# Minibinder variants against the ribosomal processing cysteine protease Prp from Selenomonadales

Target sequence: MISVEIFTNADGMIIGYRVKGHSGTAEHGHDIVCAGVSALTQSALLGIMEYLHRTVIYDIASGNLEMRFSEPPDDCTEAILRTMYMGLAEIEKISPKDIQIQEVKG

Starting binder: NVETVEEDGIPESLPPLKEILQRTLRGFGRDLERALGEKVVVEVDFVPLSEDYARARATIEFSDKVSEEYKELTKAFVLIIIRSARAAMLAASQ

Modelled complex:
């Protein structure tokens, strides 16, 4: 089970995300879900860093991937991250047993 | 063997989008190859359709040992990645 947590501020704007993966041998479909989530989050991250030139804190630890803004979110970062979220939701529709997406305040 | 995924409507006015797609789809292929221990290579090229739009043509090369079910899932994910990146860059450019 891939767990995706979307962090939002008081205004409901996305301020970061965390992806947790199952460690060890993955069964049928888990590996492709992991790869798909990584591709979508990397695409969003590249858009934010290299197209919008915003600064993020990006941390990889023990099978977890976490991104947070080091500056306030804006309409452009929200647009990228909300469309990333929609793409993750499409993966969830295809593989509902392999991914869970949650919004978390804070 | 080789599978193909195509998606029209890639804006020529967003130069970073093509590079983002190339980098992320190549990474997707590498992640799958690492996980499976079998060849999976994803590349994307762009075919001009007009002054304003191109077609993304993703090619996915699989080892003969990869199941048809896995190939179909891989193609579905490639399409999601293309569509998500395009939507993100279009929305951010406004």
């Amino acid at each position: 089970m891939i767990s995706v947590e979307i962090f939002t501020n008081a205004d409901g704007m996305i301020i970061g995300y965390r992806v947790k993966g199952h460690s060890g041998t993955a069964e049928h479909g888990h590996d492709i879900v992991c790869a798909g989530v990584s591709a979508l989050t990397q695409s969003a991250l590249l858009g934010i860093m290299e197209y919008l030139h915003r600064t993020v804190i990006y941390d990889i630890a023990s099978g977890n991937l976490e991104m947070r803004f080091s500056e306030p979110p804006d309409d452009c970062t929200e647009a990228i991250l909300r469309t990333m979220y929609m793409g993750l939701a499409e993966i969830e529709k295809i593989s509902p047993k392999d991914i869970q997406i949650q919004e978390v305040k804070g | 063997n080789v599978e193909t995924v195509e998606e029209d409507g890639i804006p020529e006015s967003l130069p970073p989008l093509k590079e983002i797609l190339q980098r992320t789809l190549r990474g997707f292929g590498r992640d799958l190859e690492r996980a499976l221990g079998e060849k999976v290579v994803v590349e994307v090229d762009f075919v001009p359709l007009s002054e304003d739009y191109a077609r993304a043509r993703a090619t996915i090369e699989f080892s003969d040992k990869v199941s048809e079910e896995y190939k179909e899932l891989t193609k579905a994910f490639v399409l999601i990645i293309i569509r998500s990146a395009r939507a993100a860059m279009l929305a951010a450019s406004q």

All structures and changes in binding described here come from computation, not measurement.

## The two binder helices and the central target helix

Trial 1. Once I20L and T24Q are made, the predicted interaction is greatly undermined. Both lie in binder helix 1, facing target Ser43. Leu20 shifts to target Leu46, while the longer Gln24 keeps Ser43 but loses Gln42. Both mutations remove a beta-branched side chain, a shape that may suit this surface. The starting binder remains the template, the best design so far, on which each trial builds.

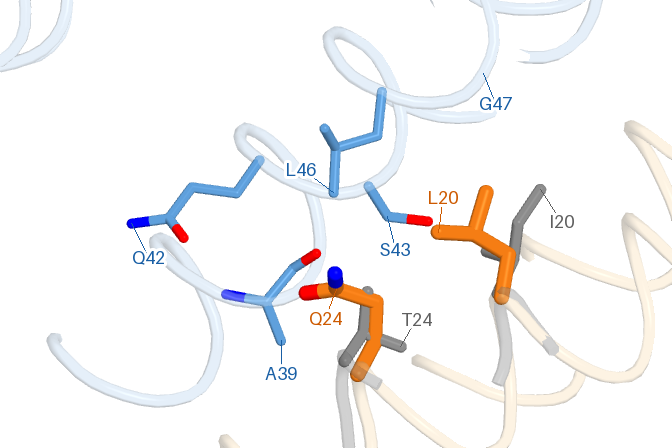
I20L and T24Q near target Gln42, Ser43 and Leu46, with old side chains in gray, new ones in orange and target residues in blue. Each close-up shows one of several predicted models, with close polar atoms joined by dashes; only those that persist from model to model count as bonds in the text.

Trial 2. The D31S/I80R variant's modelled binding falls far below the template's. Binder Asp31 in helix 1 originally touches target Ala35, and binder Ile80 in helix 2 nestles among target Leu40, Gly87, Glu90 and Ile91. The variant cannot be placed reliably, so its contacts are unknown. Burying arginine's charge in that largely nonpolar patch is a plausible cause.

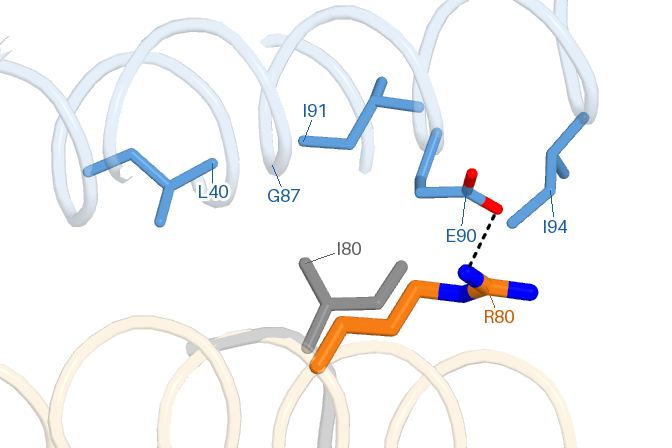
I80R among target Leu40, Gly87, Glu90 and Ile91.

Trial 3. The R23H/Y70I change badly hurts predicted binding. In helix 1, His23 still touches target Leu46 but lacks arginine's salt bridge to Glu50. In helix 2, Ile70 keeps tyrosine's contact with target Ile32 and adds His28. The lost charge pair is the likelier cost, since histidine is shorter and mostly neutral.

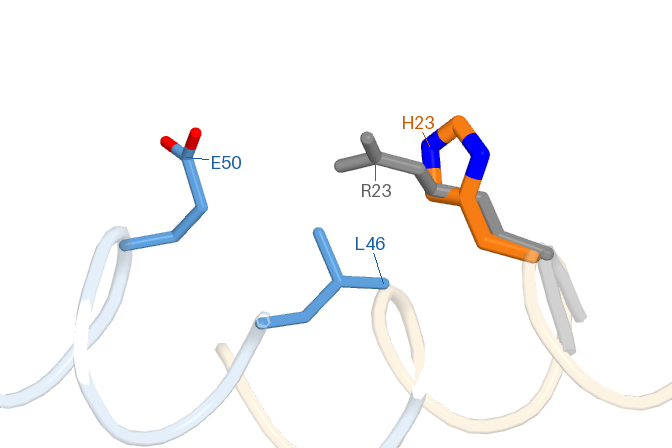
R23H beside target Leu46 and Glu50.

Trial 4. Binding after L32W and S84L is predicted to be far weaker. In the template, binder Leu32 rests against target Ile32 and Ala35, and binder Ser84 hydrogen-bonds to the backbone of target Thr83. No dependable bound arrangement emerges for the variant. Either larger side chain could crowd the interface, and leucine has no hydroxyl to make that bond.

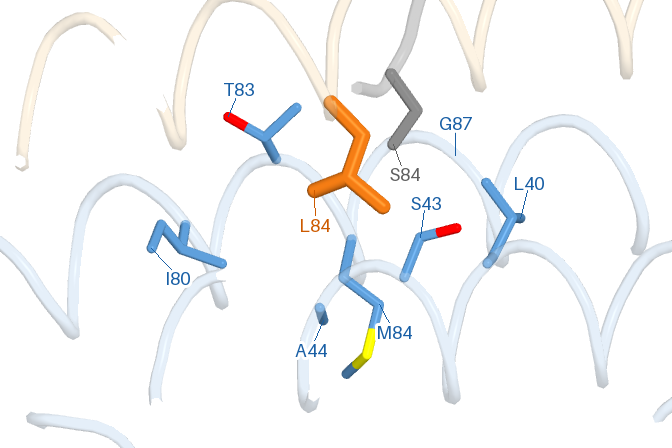
S84L near target Leu40, Thr83 and Met84.

Trial 5. Once A88Y and A91I are made in helix 2, the modelled interaction is undermined. Where Ala88 meets only target Ile80, Tyr88 also reaches Ser43, Ala44, Thr83 and Met84 and hydrogen-bonds to the Leu40 backbone. Ile91 turns a faint touch on target Ala79 into contact with Cys76, Ala79 and Ile80. Binder Ile20 and Arg23, however, lose target Ser43 and Leu46 respectively, so the added bulk may displace helix 1.

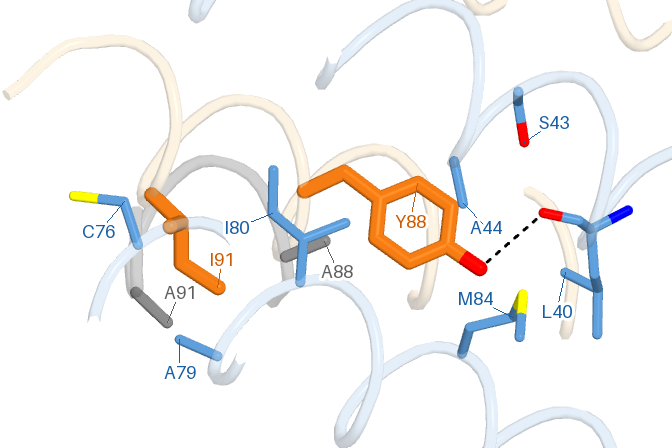
A88Y and A91I near target Leu40, Ser43, Ala79 and Ile80.

Trial 6. The F28S/I81F variant is expected to underperform the template by a wide margin. Binder Phe28 covers target Ile32, Ala35, Gly36 and Ala39, where mostly small residues leave room for a ring; Ser28 hardly reaches them. Phe81 extends isoleucine's contact with target Ala39 to Leu40 and Ser43. That gain may fail to offset the uncovered patch, or may itself cause crowding.

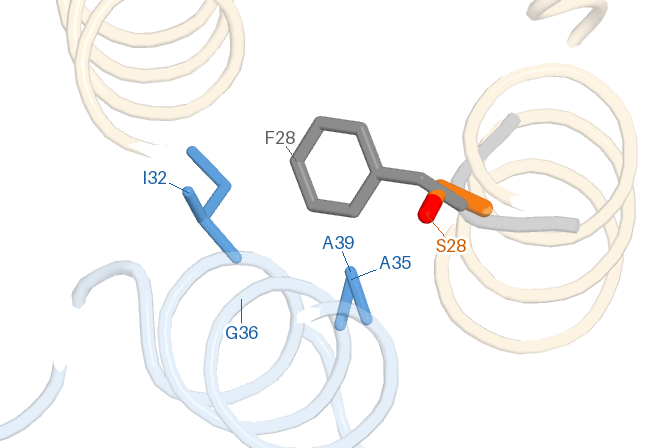
F28S over target Ile32, Ala35, Gly36 and Ala39.

Trial 7. The R23P/L73F change sharply reduces computed binding. Pro23 loses the salt bridge to target Glu50 and only grazes Leu46; lacking a backbone NH, it may also distort helix 1. In helix 2, Phe73 settles on target Ile32, which leucine only skims. The damage more probably comes from proline.

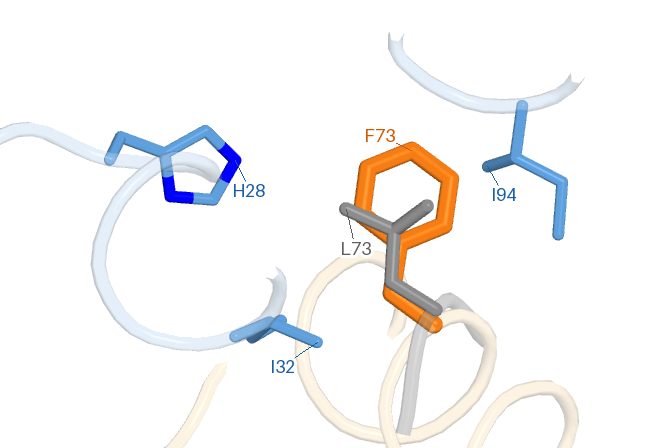
L73F near target His28, Ile32 and Ile94.

## The two ends of binder helix 2

Trial 8. Binding after F77I and A85S is predicted to be stronger. Ile77 keeps phenylalanine's contacts with target Ile32, Val33 and Ile91 while giving up Gly36 and Ile94. Ser85 hydrogen-bonds to target Ser43, which alanine scarcely reaches. A compact aliphatic group may seat the helix better, or the new bond may help; the trial cannot separate the two. This variant becomes the template.

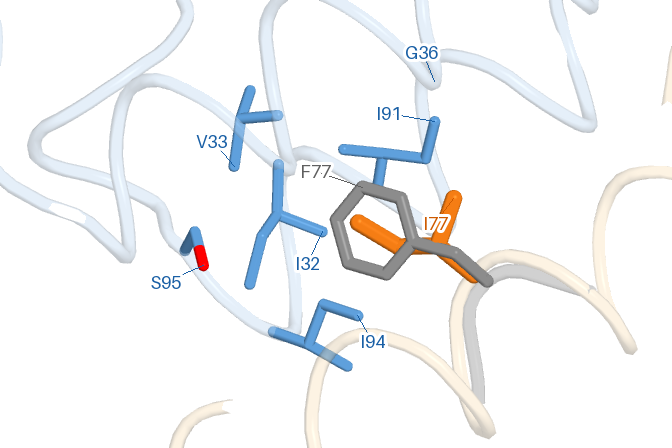
F77I among target Ile32, Val33, Ile91 and Ile94.

Trial 9. Once S85A and A92L are made, the predicted interaction is greatly strengthened. Binder position 85 returns to alanine and loses its bond to target Ser43. Where Ala92 touches only target Ile80, Leu92 spans Tyr51, Cys76, Ala79 and Ile80. Filling this hydrophobic pocket is the likely source of the gain, as Ala85 makes no lasting contact. The new template carries Ile77, Ala85 and Leu92.

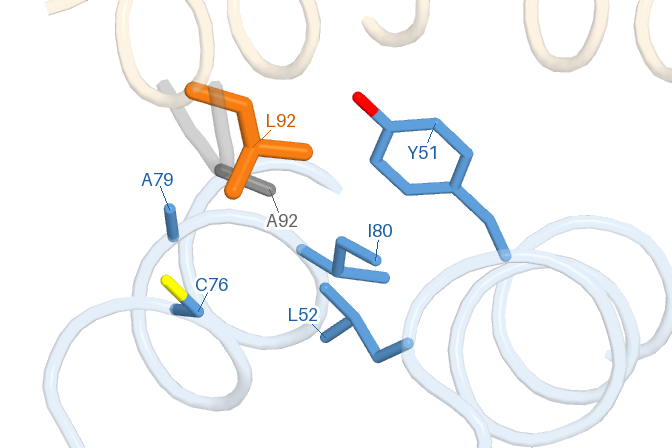
A92L among target Tyr51, Cys76, Ala79 and Ile80.

Trial 10. The L32A/L92R variant's computed binding trails far behind the template's. Binder Ala32 loses target Ile32 and only brushes Ala35. Arg92 gives up leucine's seat in the pocket, making just glancing contact with target Tyr51, Leu52 and Cys76. Nonpolar contact thins at both ends of the interface, and either loss could matter.

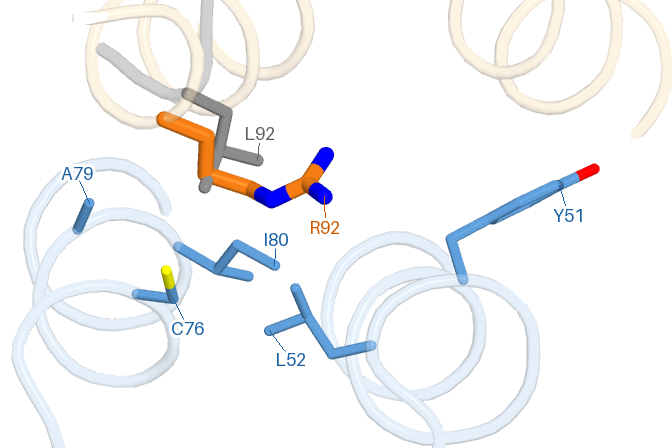
L92R near target Tyr51, Leu52, Cys76 and Ile80.

## The edge at target Glu50 and Tyr51

Trial 11. The L14I/R23V change severely hurts modelled binding. Leu14, in the binder loop before helix 1, leans on target Tyr51, whereas Ile14 finds no stable partner. Val23 touches target Leu46 but cannot replace arginine's salt bridge, which presumably leaves Glu50 without a countercharge.

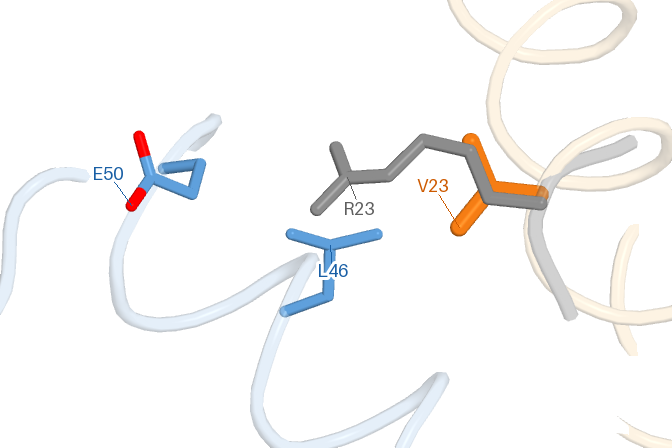
R23V beside target Leu46 and Glu50.

Trial 12. Binding after L17Y and T74Y is predicted to be about the same. In helix 1, Tyr17 keeps leucine's contact with target Tyr51 and adds Gly47 and Ile80. In helix 2, Tyr74 presses on target Ile32, which threonine only grazes, and hydrogen-bonds to His28. The extra contacts bring no evident benefit, and the template is unchanged.

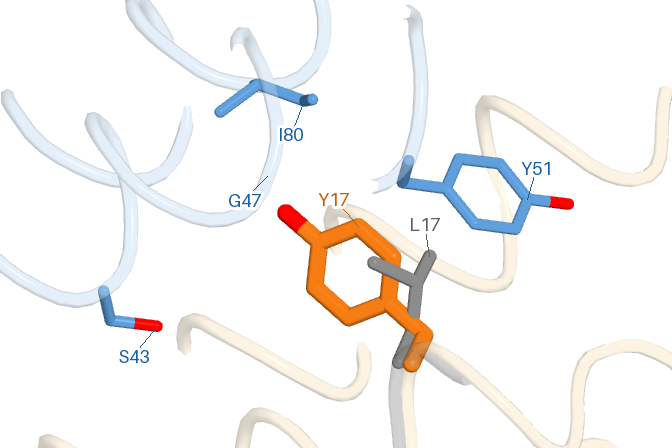
L17Y near target Gly47, Tyr51 and Ile80.

Trial 13. Once L14I and R23K are made, the computed interaction is roughly preserved, and the template stays. This time binder Ile14 retains target Tyr51, while Lys23 lies just within reach of target Glu50. The variant differs from that of trial 11 only at position 23, so lysine is strongly favored over valine. A positive charge near Glu50 may suffice without a close salt bridge.

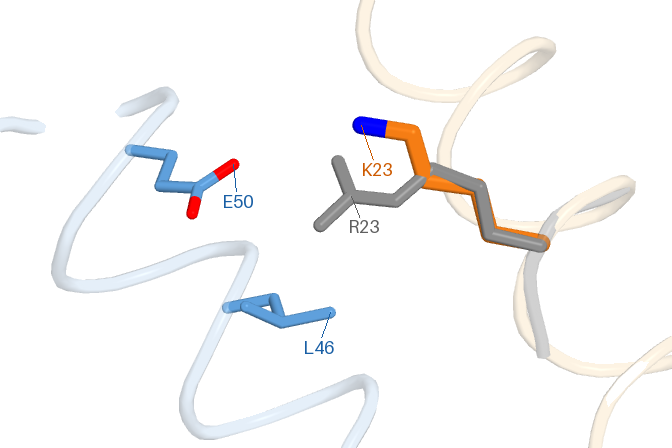
R23K beside target Leu46 and Glu50.

## The surfaces around target Ile32, Ala39 and Thr83

Trial 14. The L32V/A88V variant's predicted binding parallels the template's, and it is not carried forward. Binder Val32 holds target Ile32 but lets go of Ala35. Val88 adds target Ile80 to alanine's contact with Thr83, while binder Ser84 loses its hydrogen bond. Small gains and losses may cancel, and that bond appears dispensable here.

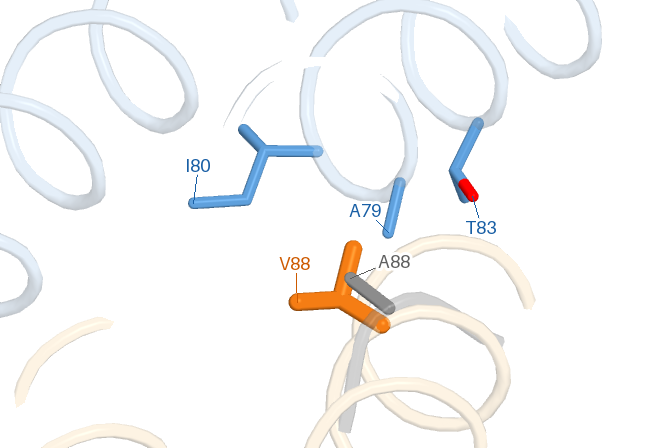
A88V near target Ala79, Ile80 and Thr83.

Trial 15. The D31L/I77L change is about neutral for modelled binding and is not kept. Binder Leu31 lies against target Ala35, which aspartate only skims in this template. Leu77 keeps target Ile32 and trades Val33 for Ile91, suggesting that this nonpolar patch accepts either aliphatic shape.

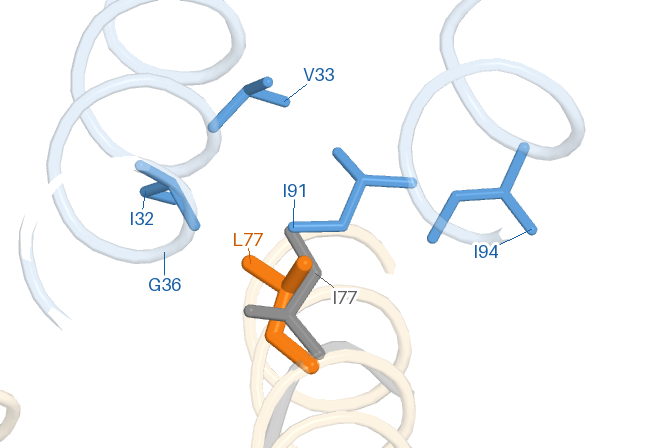
I77L among target Ile32, Val33 and Ile91.

Trial 16. Binding after D31M and A87T is expected to be much the same, leaving the template in place. Binder Met31 stretches across target Ala35, Ser38 and Ala39, well beyond aspartate's light contact. Thr87 meets target Thr83 just as alanine does, and binder Ile81 loses target Ala39. Extra nonpolar surface at position 31 again seems to add little.

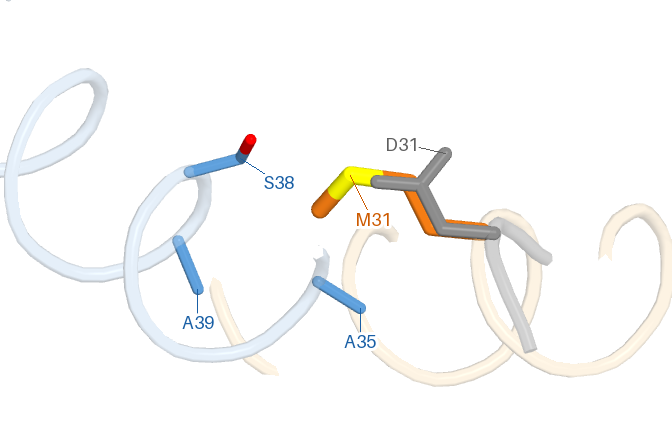
D31M along target Ala35, Ser38 and Ala39.

Trial 17. Once I77T and I81M are made in helix 2, the predicted interaction is undermined, and neither mutation is kept. The smaller, more polar Thr77 retains target Ile32 but loses Val33. Met81 retains target Leu40 but loses Ala39, as does binder Phe28. Poorer coverage of this hydrophobic stretch probably explains the decline.

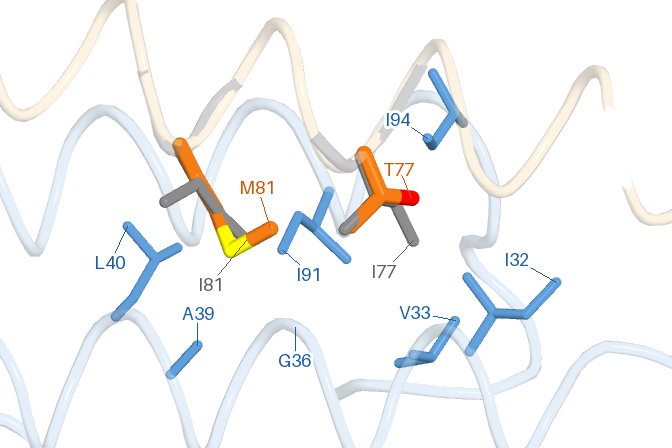
I77T and I81M near target Ile32, Val33, Ala39 and Leu40.

## The whole interface

The best design overall is the template from trial 9. It differs from the start by F77I and A92L and is predicted to bind far better, with a confidently modelled interface.

Final binder: NVETVEEDGIPESLPPLKEILQRTLRGFGRDLERALGEKVVVEVDFVPLSEDYARARATIEFSDKVSEEYKELTKAIVLIIIRSARAAMLALSQ

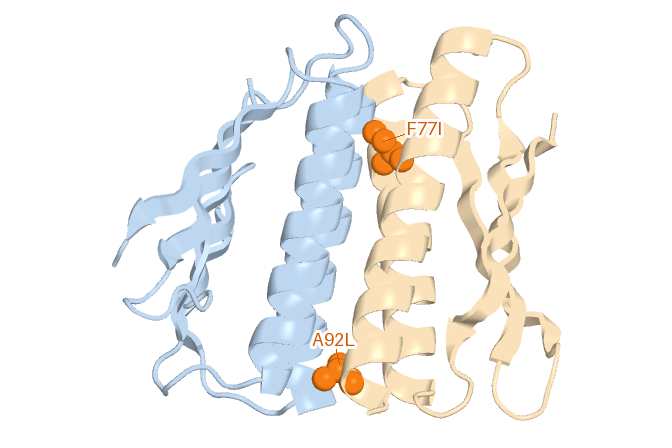
The final complex, with the target in pale blue, the binder in pale orange and the F77I and A92L side chains as orange spheres.

The predictions favor two helices presenting a mostly hydrophobic face. On binder helix 2, that means leucine at 92 in the pocket of target Tyr51, Cys76, Ala79 and Ile80, and isoleucine or leucine at 77 against target Ile32. Between them, binder Ile80 covers target Gly87 and Ile91, binder Ile81 covers target Ala39 and Leu40, and small residues at binder 84, 87 and 88 face target Thr83.

On helix 1, the favored designs keep Ile20 and Thr24 by target Ser43, Phe28 over target Gly36, leucine or valine at 32 against target Ile32, and arginine or lysine at 23 near target Glu50. Binder position 31 accepts aspartate, leucine or methionine.

The predictions disfavor losing the positive charge at binder 23, placing arginine at 80 or 92, using small polar residues at 28 or 77, and adding much bulk at 84 or 88. Because the mutations come in pairs, most of these assignments are inferences. Added contacts alone do not reliably improve predicted binding; side chains that match the space and polarity of their site appear to matter more.